The target is the transcription regulator TrmB N-terminal domain-containing protein from an unclassified Absiella.

Target sequence, possibly a single domain: MAKCRKSAEKVPESDNGLLKSVGNYIKVELTKQQQIIYKRIVEKGEVTTVEVENLLGVKQRRARAILKEMIDKNIITRIGASKNTRYILKETNH

Starting nanobody, numbered sequentially along the chain: EVQLVESGGGLVQPGGSLRLSCAASGVTSSDNAMGWFRQAPGKGREFVATHSISGGGGRTNYADSVKGRFTISRDNAGNSVYLQMNSLRAEDTAVYYCLFTLFDPDDSPFVSYYWGQGTQVTVSS

Co-folded model of the target and the binder:
């Protein structure tokens, strides 16, 4: 494999809210609760609102608020259209 | 600075196999996860598999669509992750991206993760 592709992808530069994306690297400031959710998403590929409720010991409204903050920080995105809503890591290289 | 180098993609017939590799350089030993996500044309990114190291133990997880067909593994040094893909189907056609992230236990308010450049897997009869 050629070595000239150290950081080859298109990069959005002006992410409003937290940290700028540079190349294939993302760095974001998260609360302790958000870090717990982040770790779950990395380990399982996704998380649901119910899983966040159980993971943090919080009710649905609180779980949704925490997830909304993570969306506003551009670290996760919501997928699914109905009762199967899930949250995954956001792609920033596309 | 972490650098990810992906390889192993290609064109293969249904029922065939490929092995993807992702090598991370610049990594310090700590709690981390490496894994694979994929994106087919016109679709959102889909989780495939992860291998996480936390508390001295390794854990794997797979998307339901690939269980029994794909196997994720790490080399002994923990700096490379592999995805053995068997019994490939047309539906597995996608760009496969390597993910690397560190879990920082030292009260850092930041998390960091890296995506690879992607490697194309095409399963075509």
């Amino acid at each position: 494999m050629a070595k000239c592709r150290k950081s080859a992808e298109k990069v959005p530069e002006s992410d409003n809210g937290l940290l700028k994306s540079v190349g294939n690297y993302i760095k974001v400031e998260l609360t302790k609760q958000q870090q717990i959710i982040y770790k779950r998403i990395v380990e399982k590929g996704e998380v649901t609102t119910v899983e966040v409720e159980n993971l943090l010991g919080v009710k649905q409204r609180r779980a949704r608020a925490i997830l909304k903050e993570m969306i506003d920080k551009n670290i996760i995105t919501r997928i699914g259209a109905s009762k199967n809503t899930r949250y995954i890591l956001k792609e920033t290289n596309h | 600075e972490v650098q990810l180098v992906e390889s192993g993609g290609g064109l293969v017939q249904p029922g065939g196999s490929l092995r993807l590799s992702c090598a991370a350089s610049g990594v310090t030993s700590s709690d981390n996860a490496m894994g694979w996500f994929r994106q087919a044309p016109g679709k959102g990114r889909e989780f495939v598999a992860t291998h996480s190291i936390s508390g001295g133990g390794g854990r794997t997880n797979y998307a339901d669509s690939v269980k029994g067909r794909f196997t994720i593994s790490r080399d002994n040094a923990g700096n490379s992750v592999y995805l053995q893909m068997n019994s490939l189907r047309a539906e597995d056609t996608a760009v496969y991206y390597c993910l690397f992230t560190l879990f920082d236990p030292d009260d850092s308010p930041f998390v960091s993760y890296y995506w690879g450049q992607g490697t194309q897997v095409t399963v075509s009869s």

Every structure and binding effect described here is a computer prediction, not a measurement.

The first design makes the swap A33->L in the binder's CDR1, where alanine only grazes target V42. Predicted affinity falls. Leucine rests against target K39 and V42, while binder T101 trades its packing on V42 for target Y38. Leucine's shape may fit this spot awkwardly, disturbing a neighbour as it adds contact.

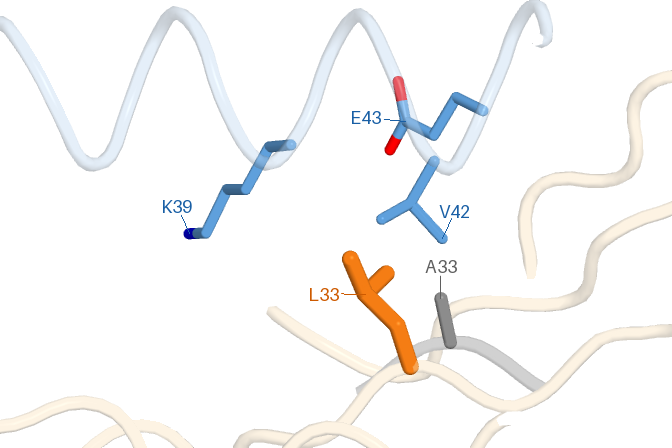
A33->L beside target K39, V42 and E43, with the old side chain gray, the new one orange and target residues blue. The close-ups each come from a single predicted structure, whose polar contacts are dashed; only those that persist from model to model count as bonds in the text.

A33->S puts a small polar residue in place of that same lightly touching alanine. Predicted affinity is essentially unchanged. Serine also just brushes target V42, and the contacts gained and lost around it may cancel out. The starting nanobody remains the incumbent, the best design so far.

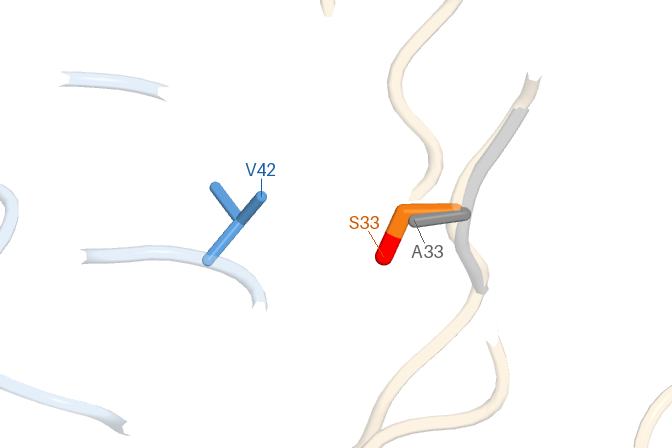
A33->S near target V42, with the old binder overlaid on the new pose.

In CDR2, R59->S removes an arginine that makes only glancing contact with target E43. This design is predicted to bind about as tightly as the incumbent. Serine has no lasting contact with the target, which suggests that the arginine contributes little despite the opposite charge nearby.

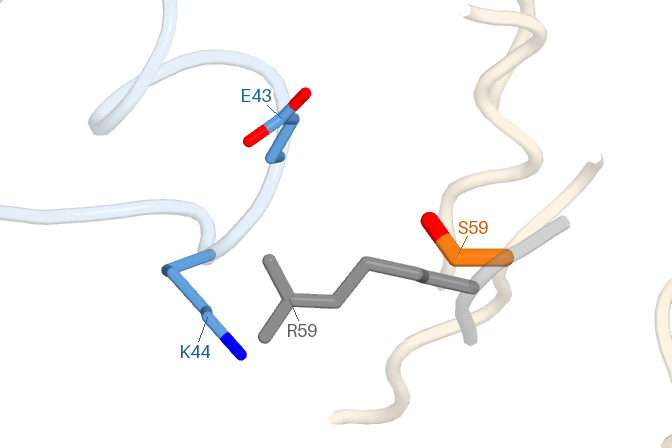
R59->S with target E43 and K44.

Y113->V changes a CDR3 tyrosine that packs against target I26, Y38 and I75 and forms a backbone hydrogen bond with I26. Predicted affinity rises sharply, and this design becomes the incumbent. Valine keeps the backbone bond but packs only against Y38. Elsewhere, binder D31 gains a salt bridge to target K39, and binder F37 and F47 reach target L89 and E43, respectively. Removing the ring probably lets the rest of the nanobody sit better, outweighing the local losses.

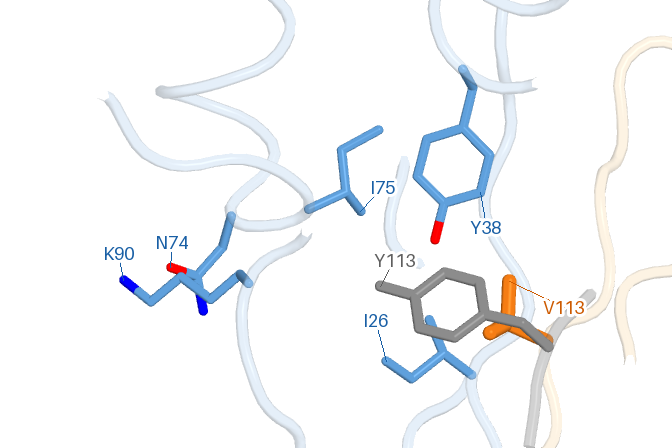
Y113->V among target I26, Y38, N74, I75 and K90.

F110->Y adds a hydroxyl to a CDR3 ring that, in the incumbent, lies against target L19, K27 and E29. Predicted affinity holds steady. Tyrosine touches the same residues, and its hydroxyl apparently neither helps nor hinders.

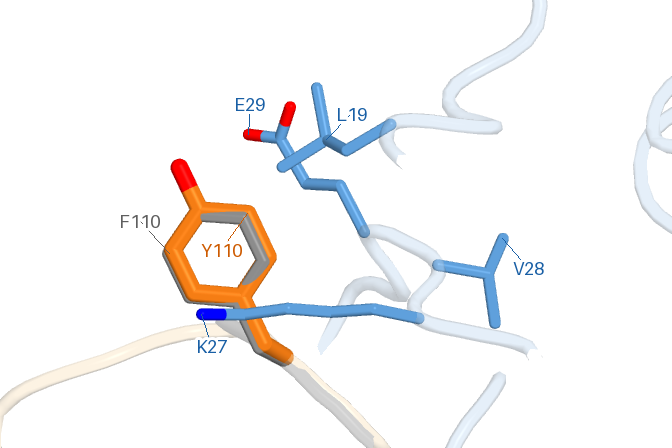
F110->Y beside target L19, K27, V28 and E29.

Binder T50, in CDR2, packs against target E43 and hydrogen-bonds to its backbone. With T50->V, the design is predicted to bind much more weakly. Valine still touches E43, but the hydrogen bond is gone, the pose shifts, and binder N61 loses its packing on E43. Because valine is nearly threonine's shape with a methyl replacing the hydroxyl, the missing polar group is the likely cause.

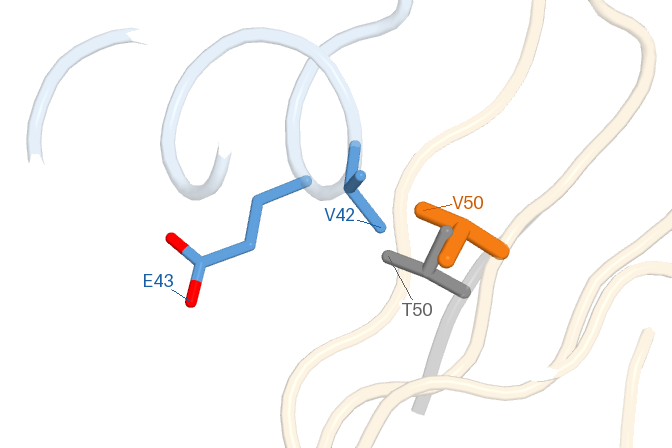
T50->V next to target V42 and E43.

F110->W enlarges the ring resting on target L19, K27 and E29. Predicted affinity falls. Tryptophan keeps K27 and E29 and reaches target V28, but loses L19. Its double ring may be too bulky to lie comfortably on this patch.

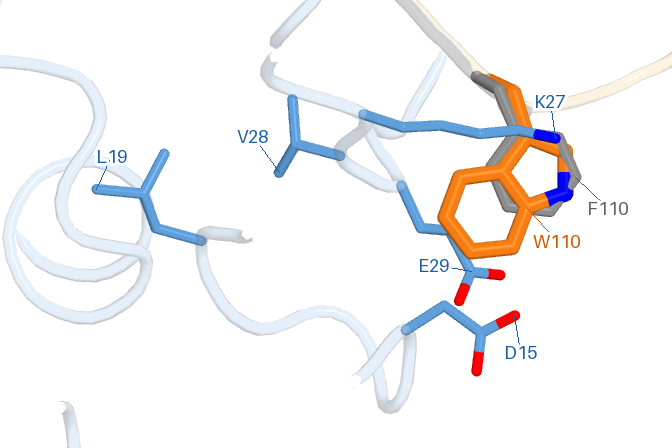
F110->W with target D15, L19, K27, V28 and E29.

The swap F103->L replaces a CDR3 phenylalanine lying against Y38 and K39 on a target helix. A large fall in predicted affinity follows. Leucine packs against target V42 instead, the pose moves, and the binder D31, F37 and F47 contacts that arrived with V113 disappear. The broad ring plausibly braces the nanobody against the helix in a way that leucine cannot.

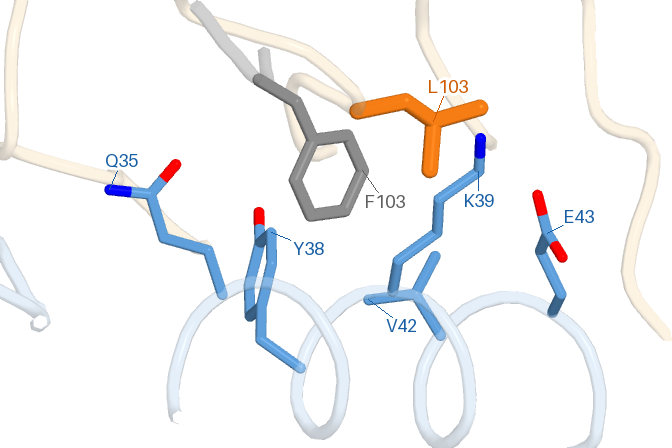
F103->L alongside target Q35, Y38, K39, V42 and E43.

V113->F changes the valine that touches target Y38 and bonds through its backbone to target I26. The design is predicted to bind far more weakly. Phenylalanine keeps those contacts and adds packing on I26, but binder D31 loses its salt bridge and binder F37 leaves target L89. The starting tyrosine lacks these two contacts as well, which points to the aromatic ring, rather than the hydroxyl, as the trouble.

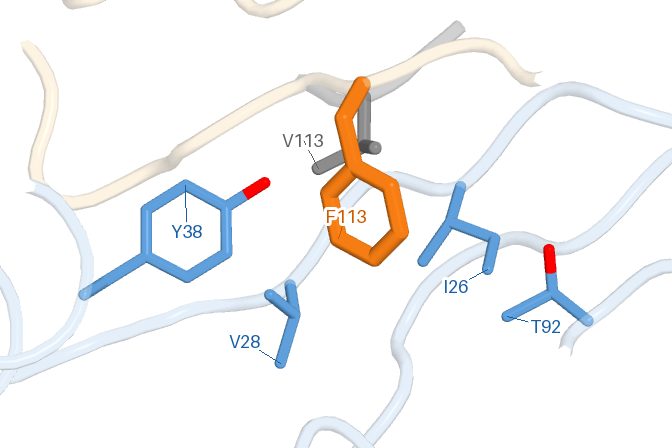
V113->F among target I26, V28, Y38 and T92.

With F110->L, an aliphatic side chain replaces the ring on target L19, K27 and E29. Predicted affinity stays about level. Leucine only skims those residues, along with target V28 and Q35. Close packing here seems dispensable, although the tryptophan result suggests a limit on size.

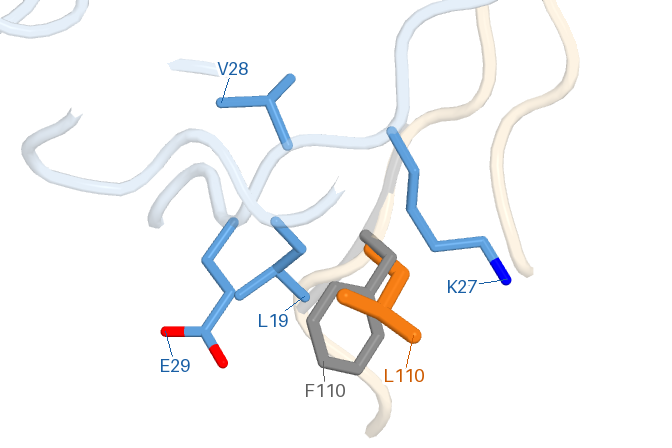
F110->L near target L19, K27, V28 and E29.

S52->F alters a CDR2 serine that both touches and hydrogen-bonds to target E43. This design is predicted to bind more weakly than the incumbent. The ring packs against target K39 and E43 but cannot make the hydrogen bond, and binder L99 loses contact with target V42. Nonpolar bulk seems a poor substitute for a hydroxyl beside this glutamate.

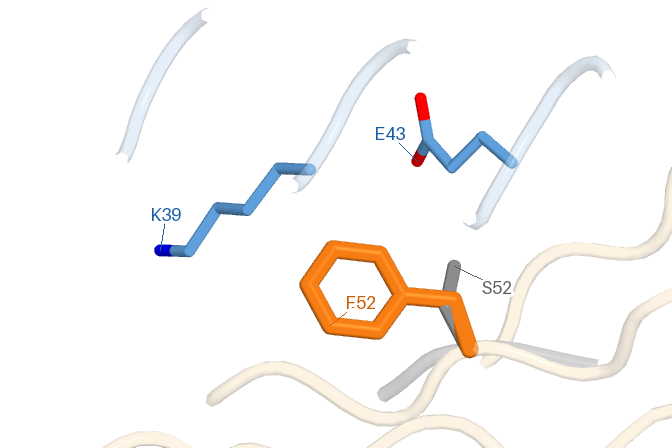
S52->F with target K39 and E43.

A33->I returns to the CDR1 alanine that scarcely reaches target V42. Predicted affinity rises, giving a new incumbent that carries I33 and V113. Isoleucine packs against target K39, V42 and E43, and binder S112 regains a hydrogen bond to target Y25. Leucine is the same size, so shape may be what matters: isoleucine branches closer to the backbone and may nestle better against the helix. However, leucine was tried with Y113 still present, so the comparison is imperfect.

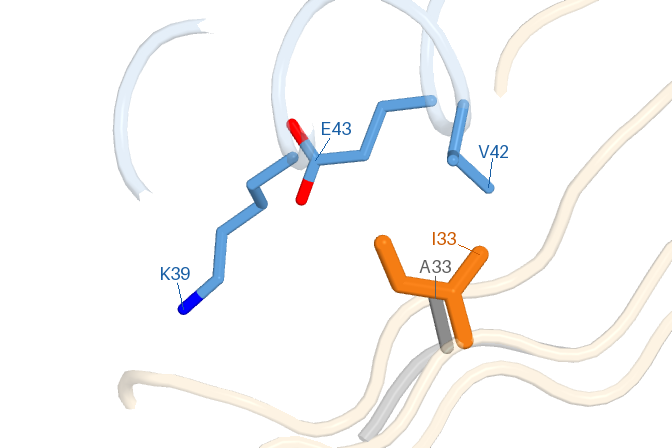
A33->I against target K39, V42 and E43.

V113->L lengthens the side chain touching target Y38, at the position whose backbone bonds to target I26. The design is predicted to bind more tightly and takes over as the incumbent. Leucine keeps the backbone bond and packs against both I26 and Y38. Binder F37 and R45 now touch target T92, and binder F103 reaches target Q35. Leucine probably fills the space more fully than valine without imposing a rigid ring.

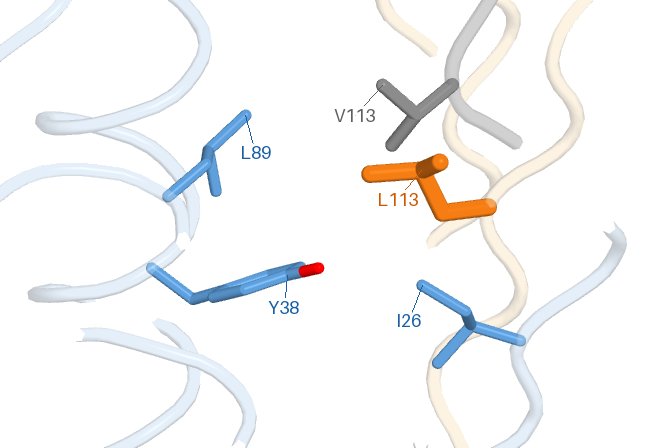
V113->L with target I26, Y38 and L89.

In CDR1, D31->W replaces the aspartate that forms a salt bridge with target K39. Predicted affinity falls. Tryptophan lies against the lysine but cannot pair with its charge, and the binder's contacts with target T92 are lost. Packing apparently does not make up for the salt bridge.

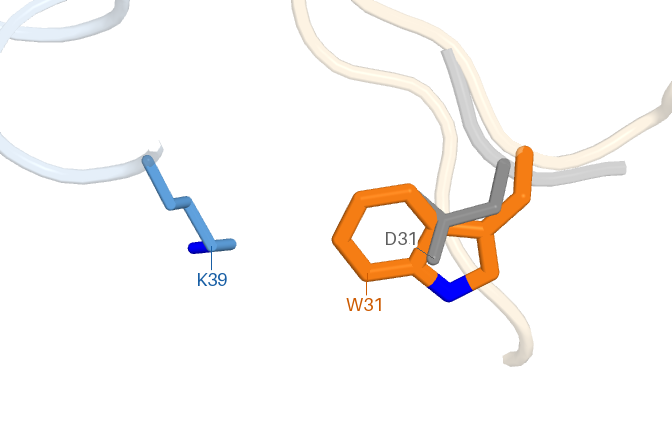
D31->W beside target K39, with the old binder overlaid on the new pose.

D31->Y offers target K39 a tyrosine in place of its salt-bridge partner. This design, too, is predicted to bind more weakly. Tyrosine packs against K39, while binder I33 loses its contact with that lysine and the T92 contacts again disappear. Both aromatic swaps suggest that a compact acidic residue suits this position better.

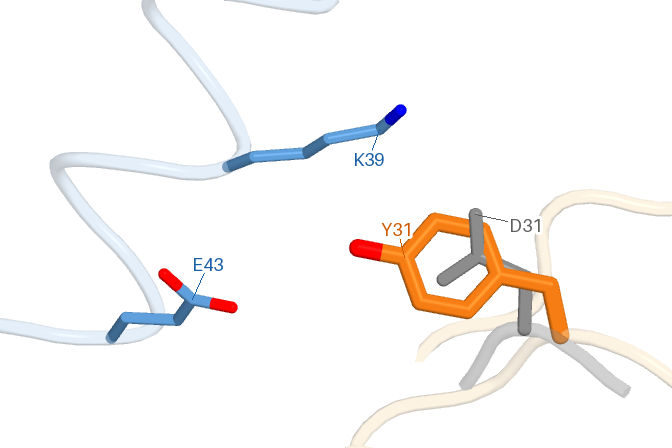
D31->Y near target K39 and E43.

P109->D changes a CDR3 proline that rests on target E29 and forms a backbone hydrogen bond with target L30. Predicted affinity barely moves, so the incumbent stays. Aspartate preserves the backbone bond but brings a negative charge close to E29. The contacts do not explain why this costs so little, though the backbone may simply matter more here than the side chain.

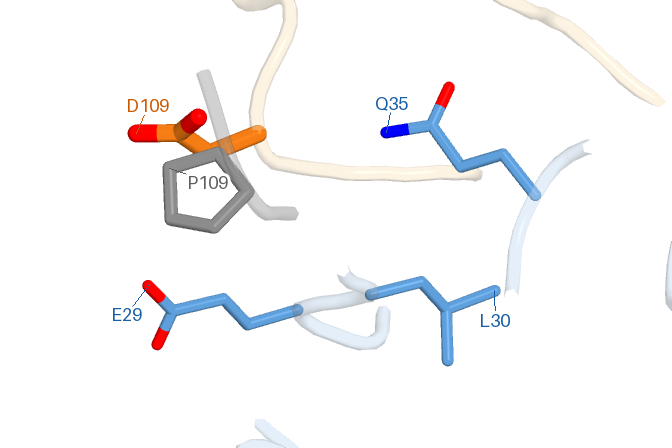
P109->D with target E29, L30 and Q35.

The best design overall carries A33->I and Y113->L, the latter reached by way of valine. It is predicted to bind much more tightly than the starting nanobody, and its interface is modelled with confidence.

Final sequence: EVQLVESGGGLVQPGGSLRLSCAASGVTSSDNIMGWFRQAPGKGREFVATHSISGGGGRTNYADSVKGRFTISRDNAGNSVYLQMNSLRAEDTAVYYCLFTLFDPDDSPFVSLYWGQGTQVTVSS

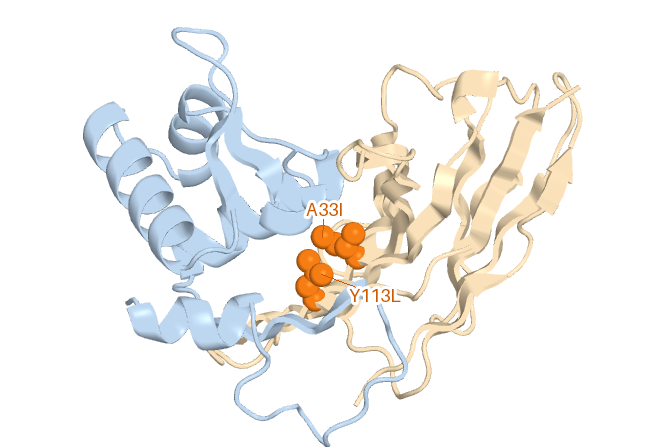
The final complex, with the target pale blue, the binder pale orange and side chains that differ from the start shown as orange spheres.

The predictions favor a binder that holds two neighbouring surfaces of this target. Along target N24 to L30, binder P109, V111, L113 and W115 make a ladder of backbone hydrogen bonds. Position 113 does best with an aliphatic side chain, leucine above valine, against target I26 and Y38. Position 110 accepts phenylalanine, tyrosine or leucine, and position 109 tolerates aspartate.

On the target helix running through Q35 to K44, the predictions favor phenylalanine at binder 103 against Y38 and K39, isoleucine at 33 over V42, and aspartate at 31 to pair with K39. Small hydroxyl-bearing residues at binder 50 and 52 supply hydrogen bonds to target E43, whereas binder R59 appears dispensable.

The swaps to avoid, by these predictions, are aromatic rings at binder 113, 31 or 52, tryptophan at 110, leucine at 103 and probably at 33, and loss of the hydroxyl at 50.